Scientist: The site on FK506-binding protein 2 from Candida glabrata is a greasy, aromatic pocket rimmed by charged side chains and exposed loop backbone. How can a nanobody satisfy both kinds of surface?

Target: SKSKSDGLKFEITKKIPISKCKLKALPGDMVSVHYTGSLAENGKVFDSSLRRNEPIQFKLGAGQVIAGWEQGITGMCLGEKRTLHIPPELAYGSRGAGGVIPPNAVLDFDVELVDIARN

Starting nanobody: QVQLQESGGGLVQAGGSLRLSCAASGYNFSEYIMGWYRQAPGKEREFVAAIYTDGSANYADSVKGRFTISRDNAKNTVYLQMNSLKPEDTAVYYCAAMGFYLLRLKEYWGQGTQVTVSS

The predicted pose of the binder on its target:
């Protein structure tokens, strides 16, 4: 299935049934996410947690990651996978990043929410 | 923590060729995007080429078809083969190792090697 929010598009690639969704990611949570990020234009992978065998951890809603992640991970069930299609205004914008992310790049992220720590 | 040493710079006549090498030491070379940048006197440093972790490459328009970036993960080395050199290619060439941390690009730079193309 697909969902849209202010230019962000995503597809749920592993759905957690409502009856089994024990916990959803909310702002303020410490979340752990496995991901692979690629340039939508050509499929080139620029970053992946899987090669490091270690998910990244961050506080959701705290501006620690790009805005498209803030939007696309909020509301995920624990264990859910999504593909996020992130427009440049929710990613690296017209500036890009060091020639590695071109200006105005649309990004694709495969993400898996592997842990939620809530105080 | 990544340390980079460039070599292979020098003086070459227009139309000639030169091969730059960049030896990397430190953590997990195969996980970095490697790149070459250059800075001519009085100009800002500019992107030349990058090679992603999957081996695919990206080039600045000014060097496409003339320069080739490659990597040898077993030797922790990245190369820039420069053919059909022009006086406009004269610059200090910098090797960079690039990785993402919390989706922000981190760059580690070498000291640079001078390339001078005489007409």
């Amino acid at each position: 299935s697909k969902s849209k929010s202010d230019g962000l598009k995503f597809e749920i690639t592993k759905k957690i049934p409502i009856s089994k969704c024990k916990l959803k990611a909310l702002p303020g949570d410490m979340v752990s996410v496995h991901y692979t990020g690629s340039l939508a234009e050509n499929g080139k992978v620029f970053d992946s947690s899987l090669r490091r065998n270690e998910p990244i951890q961050f506080k959701l809603g705290a501006g620690q990651v790009i805005a498209g992640w803030e939007q696309g991970i909020t509301g995920m069930c624990l264990g859910e996978k999504r593909t996020l299609h992130i427009p440049p205004e929710l990613a690296y914008g017209s500036r890009g990043a060091g020639g590695v992310i071109p200006p105005n790049a649309v990004l694709d992220f495969d993400v898996e929410l592997v842990d939620i720590a809530r105080n | 923590q990544v340390q980079l040493q460039e070599s292979g710079g020098g003086l070459v006549q227009a139309g000639g060729s030169l091969r730059l090498s960049c030896a990397a030491s430190g953590y997990n070379f195969s996980e970095y995007i490697m790149g070459w940048y250059r800075q001519a006197p009085g100009k800002e440093r500019e992107f030349v080429a990058a090679i992603y972790t999957d081996g695919s490459a990206n080039y600045a328009d000014s060097v496409k078809g003339r320069f080739t970036i490659s990597r040898d993960n077993a030797k922790n080395t990245v190369y820039l083969q420069m053919n059909s050199l022009k006086p406009e290619d004269t610059a200090v060439y910098y090797c960079a190792a690039m990785g993402f941390y919390l989706l922000r690009l981190k760059e580690y730079w070498g000291q640079g090697t001078q390339v001078t193309v005489s007409s």

Colleague: Every structure and change in binding here comes from computation, not measurement. Numbering runs sequentially along each chain, not by an antibody scheme. Initially, binder L103 in CDR3 sits among target Y35, V65, I66, W69 and F109, while CDR2 lies along the rim.

Scientist: Take E31Q/Y52F/L105V. Binder E31 grazes target R51 and R52, and L105 touches target A97. Binder Y52 contacts target K44, F46 and V100, hydrogen-bonding to V100's backbone. A stronger or weaker candidate?

Colleague: Much weaker, by prediction. F52 keeps only target K44, Q31 grazes target R52, and V105 adds target Y92. The lost hydroxyl may have anchored the ring, though no replacement is isolated.

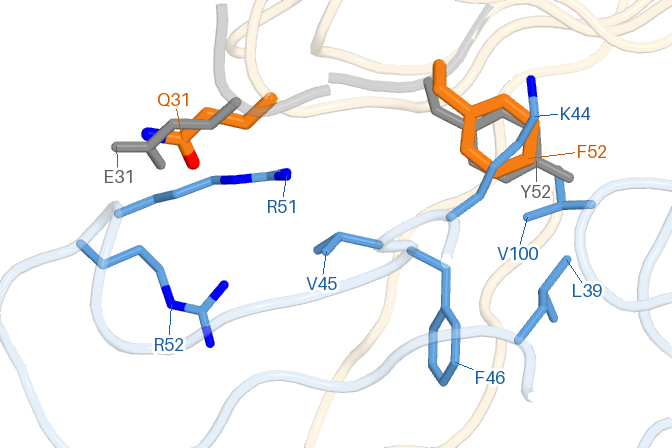
Y52F and E31Q near target K44, F46, R52 and V100, with old side chains gray, new ones orange and target residues blue. Dashes in these pictures mark polar contacts in a single prediction; the text goes by what most predictions agree on, which may be fewer bonds.

Scientist: Binder A57's backbone hydrogen-bonds to target K44, and R104 bonds to target G63's backbone. Would A57Y/R104D hold more firmly?

Colleague: No, less firmly in the model. Y57 keeps its bond, but D104 only brushes target Y92. Aspartate cannot donate a hydrogen bond to a backbone carbonyl, which may contribute.

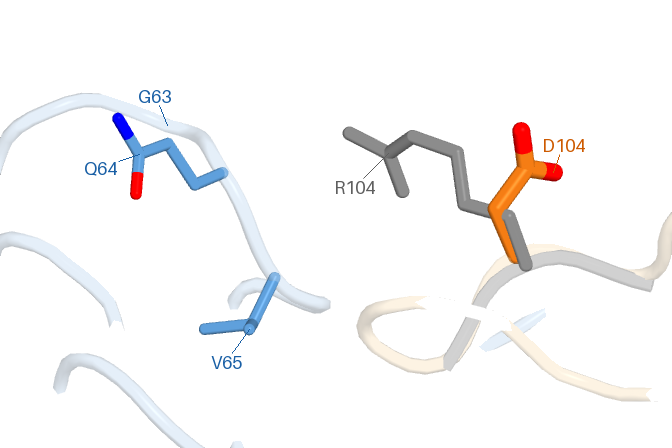
R104D beside target G63, Q64 and V65.

Scientist: Binder F100 in CDR3 nestles against target F46, D47, Y92, V100 and I101, with L105 on target A97. What's the outcome of F100L/L105M?

Colleague: A large predicted reduction, with no reliable placement of the binder. Leucine perhaps cannot fill the space of an aromatic ring, although methionine may share the blame.

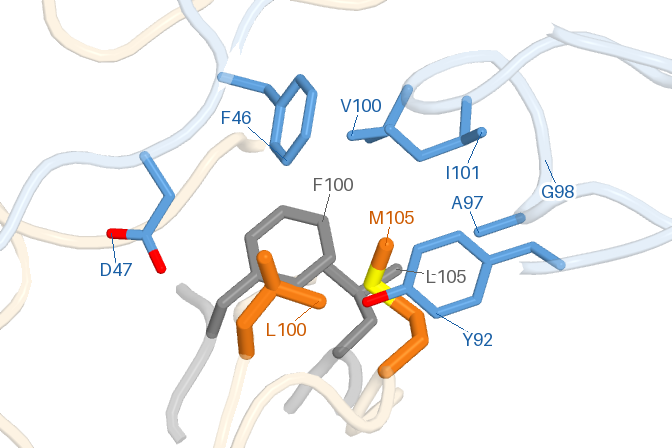
F100L and L105M near target F46, Y92, A97 and V100.

Scientist: Binder E31 grazes target R51 and R52, D54 grazes target V45, and A57 bonds to target K44. Does E31L/D54G/A57T make a better binder?

Colleague: Yes, it is predicted to, and becomes the running best. L31 rests against both target arginines, plausibly on their hydrocarbon stems. G54 skims target R51, and T57 retains the backbone bond.

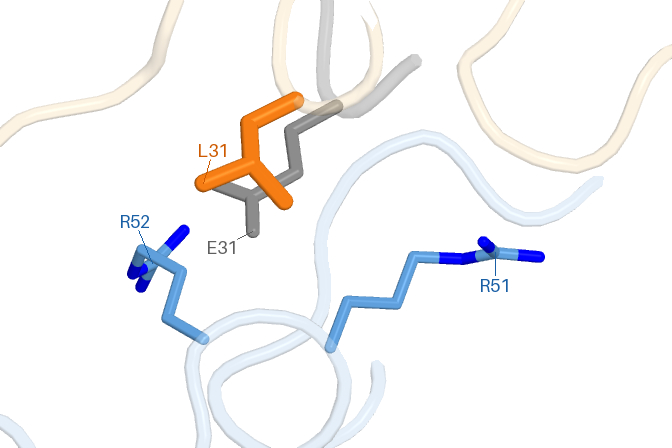
E31L beside target R51 and R52.

Scientist: Binder S56 touches target K44, N58 bonds to target G99's backbone, and R104 to that of target G63 and Q64. Does S56D/N58W/R104S push affinity up or down?

Colleague: Neither, by prediction, though the pose changes. D56 forms a salt bridge with target R51 but sits near the negative target D47. W58 lies against target K44, F46 and V100, while S104 disengages. Gains and losses may cancel.

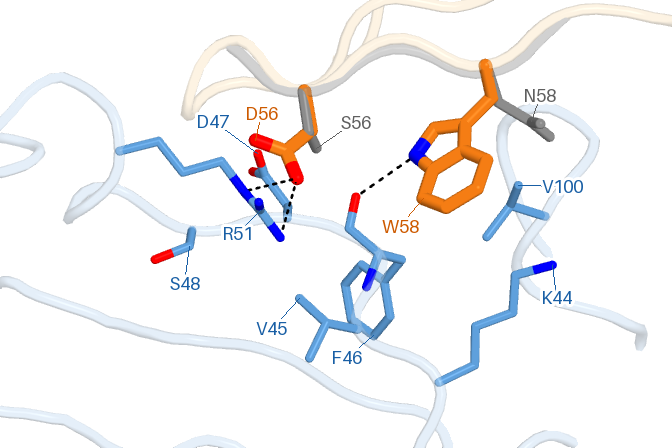
S56D and N58W near target F46, D47 and R51, with the old binder overlaid on the new pose.

Scientist: From those same contacts with target K44 and G99, my claim is that S56D/N58R beats the running best. Agree?

Colleague: Agree, it is modelled to bind better and is carried forward. D56 stays against target K44, while R58 keeps the backbone bond and reaches target P102. Complementary charge at the lysine or extra packing could help.

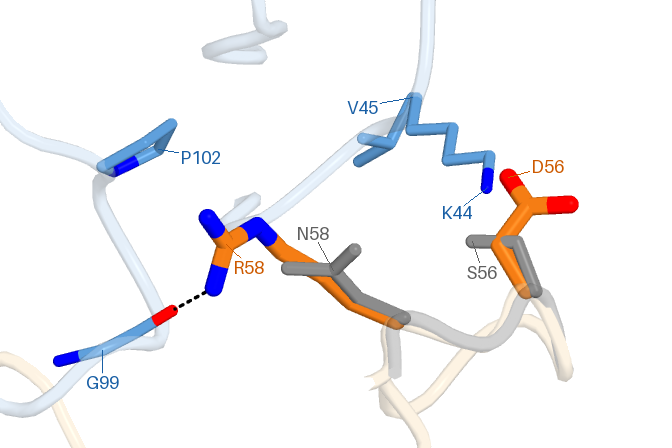
N58R and S56D near target K44, G99 and P102.

Scientist: Consider M34E/T53V/R104K/E107A. Binder M34 has no stable contact, T53 touches and hydrogen-bonds to target R51, R104 bonds to target G63, and E107 skims target G98. Stronger or weaker?

Colleague: Stronger, the prediction says, making it the running best. V53 leans on target R51, K104 bonds to target Q64's backbone, and binder I33 regains target V100. Neither E34 nor A107 steadily touches the target, and the contacts don't clearly explain the gain.

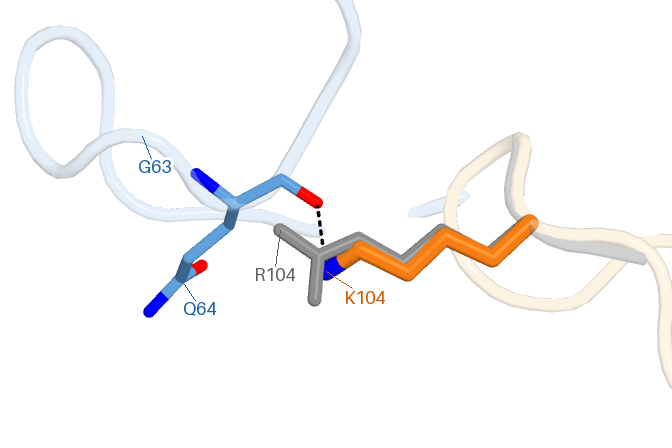
R104K beside target G63 and Q64.

Scientist: Binder V53 leans on target R51, which G54 just reaches. Would V53Y/G54D hold more firmly?

Colleague: No, less firmly, as computed. Y53 spreads over target V45, D47 and R51 and bonds to S48's backbone, while D54 grazes target V45. However, binder K104 loses its bond, so the added bulk may shift the binder.

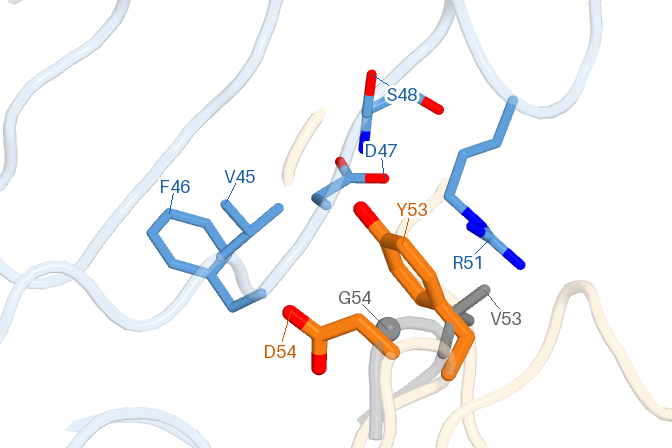
V53Y and G54D near target V45, D47, S48 and R51.

Scientist: Binder V53 contacts target R51, R58 contacts target G99 and P102, and A107 has no steady partner. What's the outcome of V53T/R58N/A107Q?

Colleague: No meaningful predicted shift. T53 hydrogen-bonds to target R51, Q107 skims target G98, and N58 loses the proline but keeps the backbone bond. The proline contact looks dispensable.

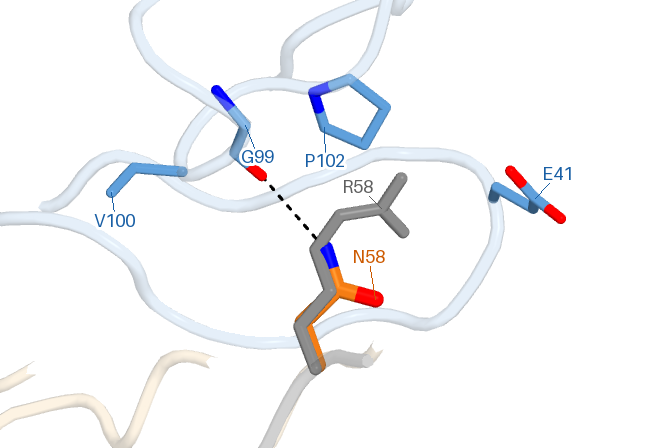
R58N near target G99 and P102.

Scientist: Starting again from those contacts with target R51, G99 and P102, does V53S/R58N make a better binder?

Colleague: No, a worse one in the model. S53 bonds to target R51 and N58 to target G99, but binder K104 loses its bond. Serine lacks the branching of valine and threonine, which may help seat CDR2.

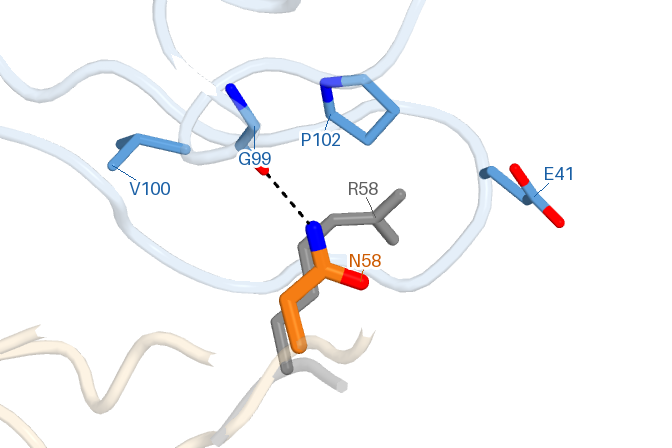
R58N beside target E41, G99, V100 and P102.

Scientist: Binder R58 contacts target G99 and P102, and K104 bonds to target Q64. Does R58N/K104R move affinity up or down?

Colleague: Neither direction, by prediction, so the running best stands. N58 bonds to target G99's backbone and R104 to target G63's. Both positions apparently accept alternative hydrogen-bond donors.

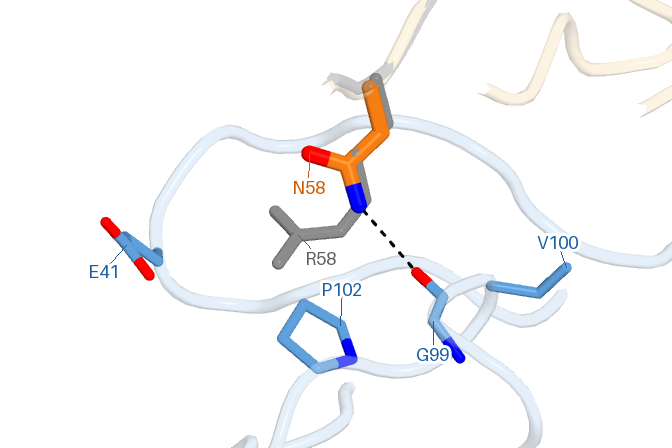
R58N alongside target G99, V100 and P102.

Scientist: Y52G/D56T/R58V/F100R replaces both binder rings lying on target F46 and V100, plus the partners of target K44 and G99. Claim: it beats the running best. Agree?

Colleague: Disagree; it is expected to bind far worse, and no dependable pose emerges. Removing one ring and putting charge in place of the other probably undermines the hydrophobic contact.

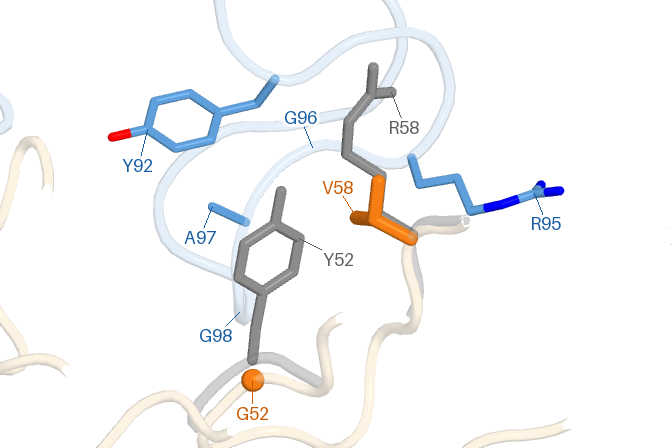
R58V and Y52G with target Y92, R95 and A97, the old binder overlaid on the new pose.

Scientist: Binder I33 touches target V100, V53 touches target R51, T57 bonds to target K44, and E34 has no steady partner. Is I33F/E34M/V53T/T57A stronger or weaker?

Colleague: Far weaker, as modelled. F33 contacts target F46 and V100, while binder Y52 loses target F46, and K104 and L105 also shed contacts. T53 bonds to target R51, and A57 only grazes target K44. The new ring may crowd its neighbours.

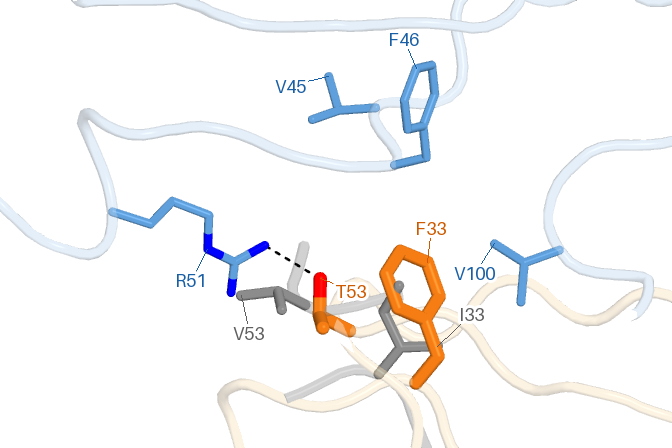
I33F and V53T near target F46, R51 and V100.

Scientist: Binder L31 now only skims target R51, E34 has no steady partner, D56 touches target K44, and R58 contacts target G99 and P102. Would L31D/E34M/D56G/R58N hold more firmly?

Colleague: No, less firmly, by prediction. D31 merely grazes target R51 despite their opposite charges, G56 hardly reaches target K44, and N58 keeps only the backbone bond. The diminished lysine contact is one plausible cause.

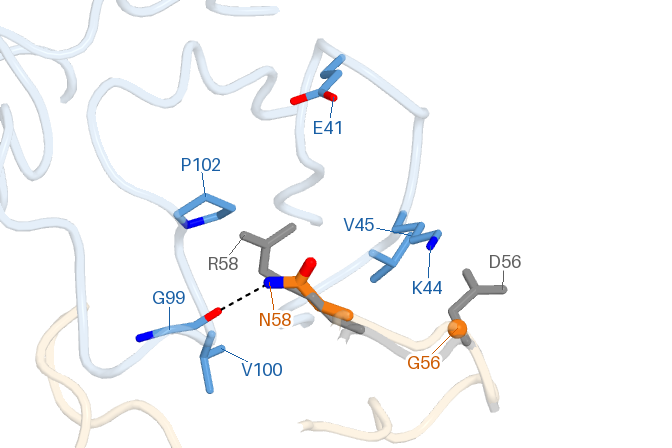
R58N and D56G near target K44, G99 and P102.

Scientist: Binder Y52 and F100 lie on target F46 and V100, G54 skims target R51, and K104 bonds to target Q64. What's the outcome of Y52W/G54Y/F100M/K104S?

Colleague: A large computed reduction, leaving the pose uncertain. Hydrophobic character alone seems insufficient, and shape may matter, but the four replacements cannot be separated.

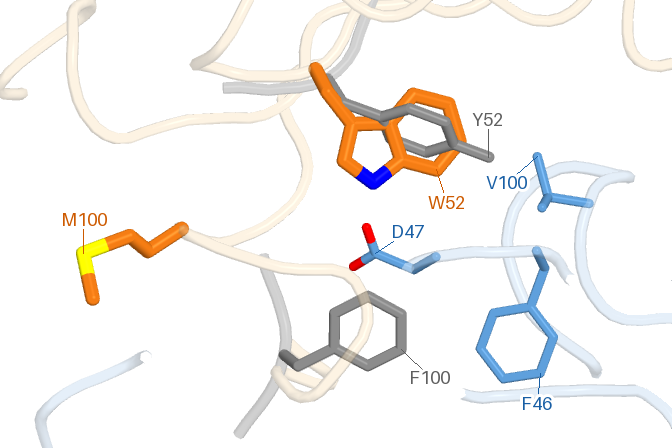
Y52W and F100M with target F46, D47 and V100, the old binder overlaid on the new pose.

Scientist: Binder D56, R58 and K104 meet target K44, G99 and Q64 respectively, and L105 covers target A97 and V100. Does D56R/R58I/K104Y/L105Y make a better binder?

Colleague: No, a far worse one is predicted, without a trustworthy pose. Arginine could repel the target lysine, isoleucine cannot make the side-chain hydrogen bond, and the tyrosines may overfill the space.

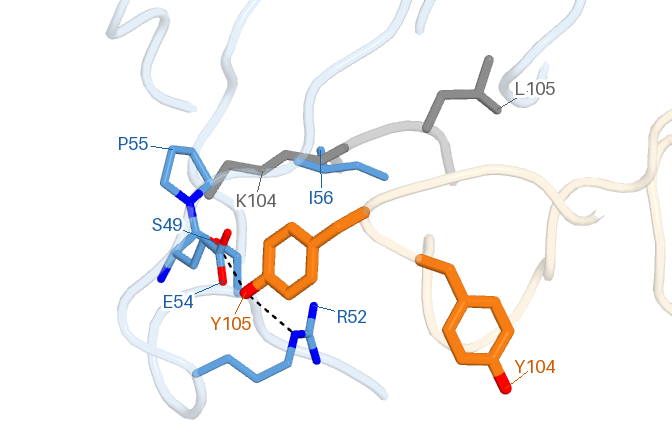
L105Y and K104Y with target R52, E54, P55 and I56, the old binder overlaid on the new pose.

Scientist: Binder V53 rests on target R51, D56 on target K44, and L105 on target A97 and V100. Does V53Y/D56E/L105T send affinity up or down?

Colleague: Sharply down in the model. Y53 engages target V45, F46 and R51, and E56 keeps the lysine. But T105 loses target V100, binder L103 loses target V65, and K104's bond disappears. Rim contacts may come at the expense of CDR3's seating.

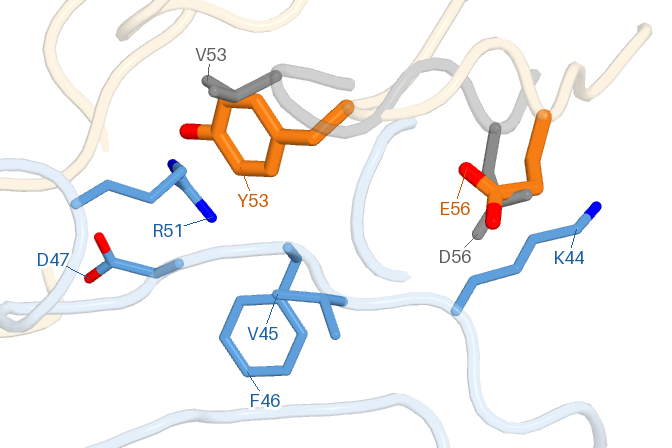
V53Y and D56E near target K44, V45, F46 and R51.

Scientist: Binder L103 fills the pocket, L102 skims target Q57, F58, Q64 and V65, D56 touches target K44, and L105 covers target A97 and V100. Claim: D56I/L102V/L103I/L105S beats the running best. Agree?

Colleague: Disagree; predicted binding is far worse, in a different pose. I103 lies outside the pocket on target E89 and L90. I56 meets target D47, V102 grazes target V65, and S105's backbone bonds to target R95. The pocket may prefer leucine's shape, though its neighbours change too.

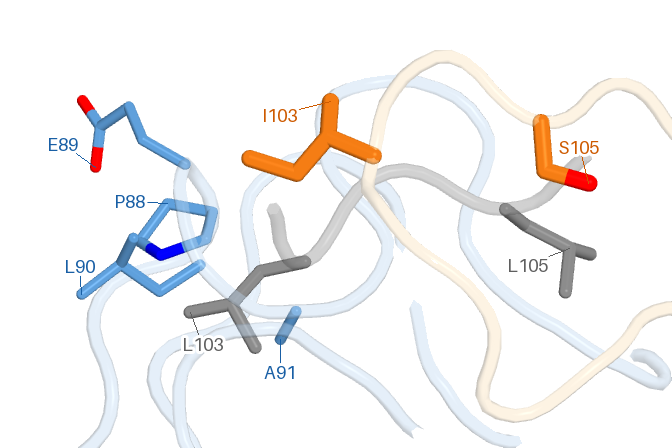
L103I and L105S with target E89 and L90, the old binder overlaid on the new pose.

Scientist: Binder I33, D56, R58 and K104 meet target V100, K44, G99 and Q64 respectively. Is I33F/D56G/R58N/K104R a stronger or weaker candidate?

Colleague: Much weaker, by prediction. F33 still touches target V100, and N58 and R104 bond to target backbone, but G56 disengages. Since R58N/K104R alone is about neutral, suspicion falls on I33F, D56G or both.

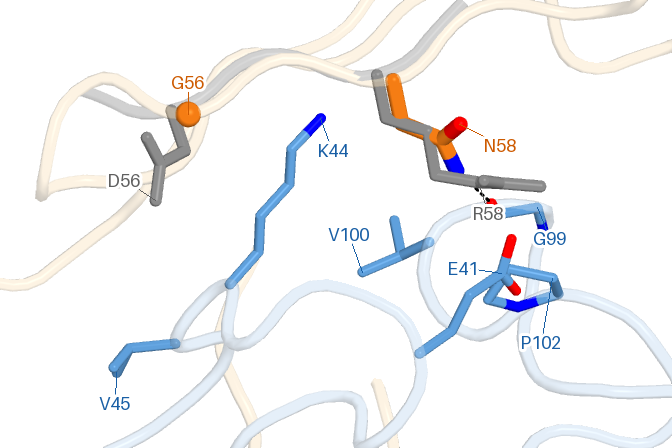
R58N and D56G beside target K44, V45, G99 and P102.

Scientist: Which design is best overall?

Colleague: The one carrying E31L/M34E/T53V/D54G/S56D/A57T/N58R/R104K/E107A. It is predicted to bind far better than the start, with a confidently modelled interface.

Its sequence: QVQLQESGGGLVQAGGSLRLSCAASGYNFSLYIEGWYRQAPGKEREFVAAIYVGGDTRYADSVKGRFTISRDNAKNTVYLQMNSLKPEDTAVYYCAAMGFYLLKLKAYWGQGTQVTVSS

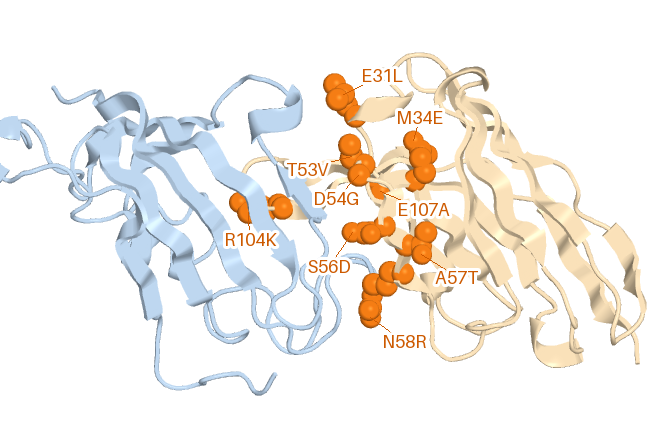
The whole final complex, target pale blue and binder pale orange, with side chains that differ from the start as orange spheres.

Scientist: So what does this target want from a binder?

Colleague: The predictions favor a closely fitted hydrophobic core. Binder L103 fills the pocket, its backbone bonded to target Y92. Binder Y52 and F100 cover target F46 and V100, with the tyrosine also bonding to backbone, and aliphatic I33 and L105 flank target V100.

At the rim, they favor a small branched residue at binder position 53, aspartate at 56 beside target K44, and donors for the target's loop backbone: arginine or asparagine at 58, lysine or arginine at 104.

They disfavor variants that put rings at 33 or 53, put glycine at 56, or replace binder Y52, F100, L103 or L105. Because the replacements come in groups, each preference is an inference, but extra rim contacts seem a poor trade for disturbing the core.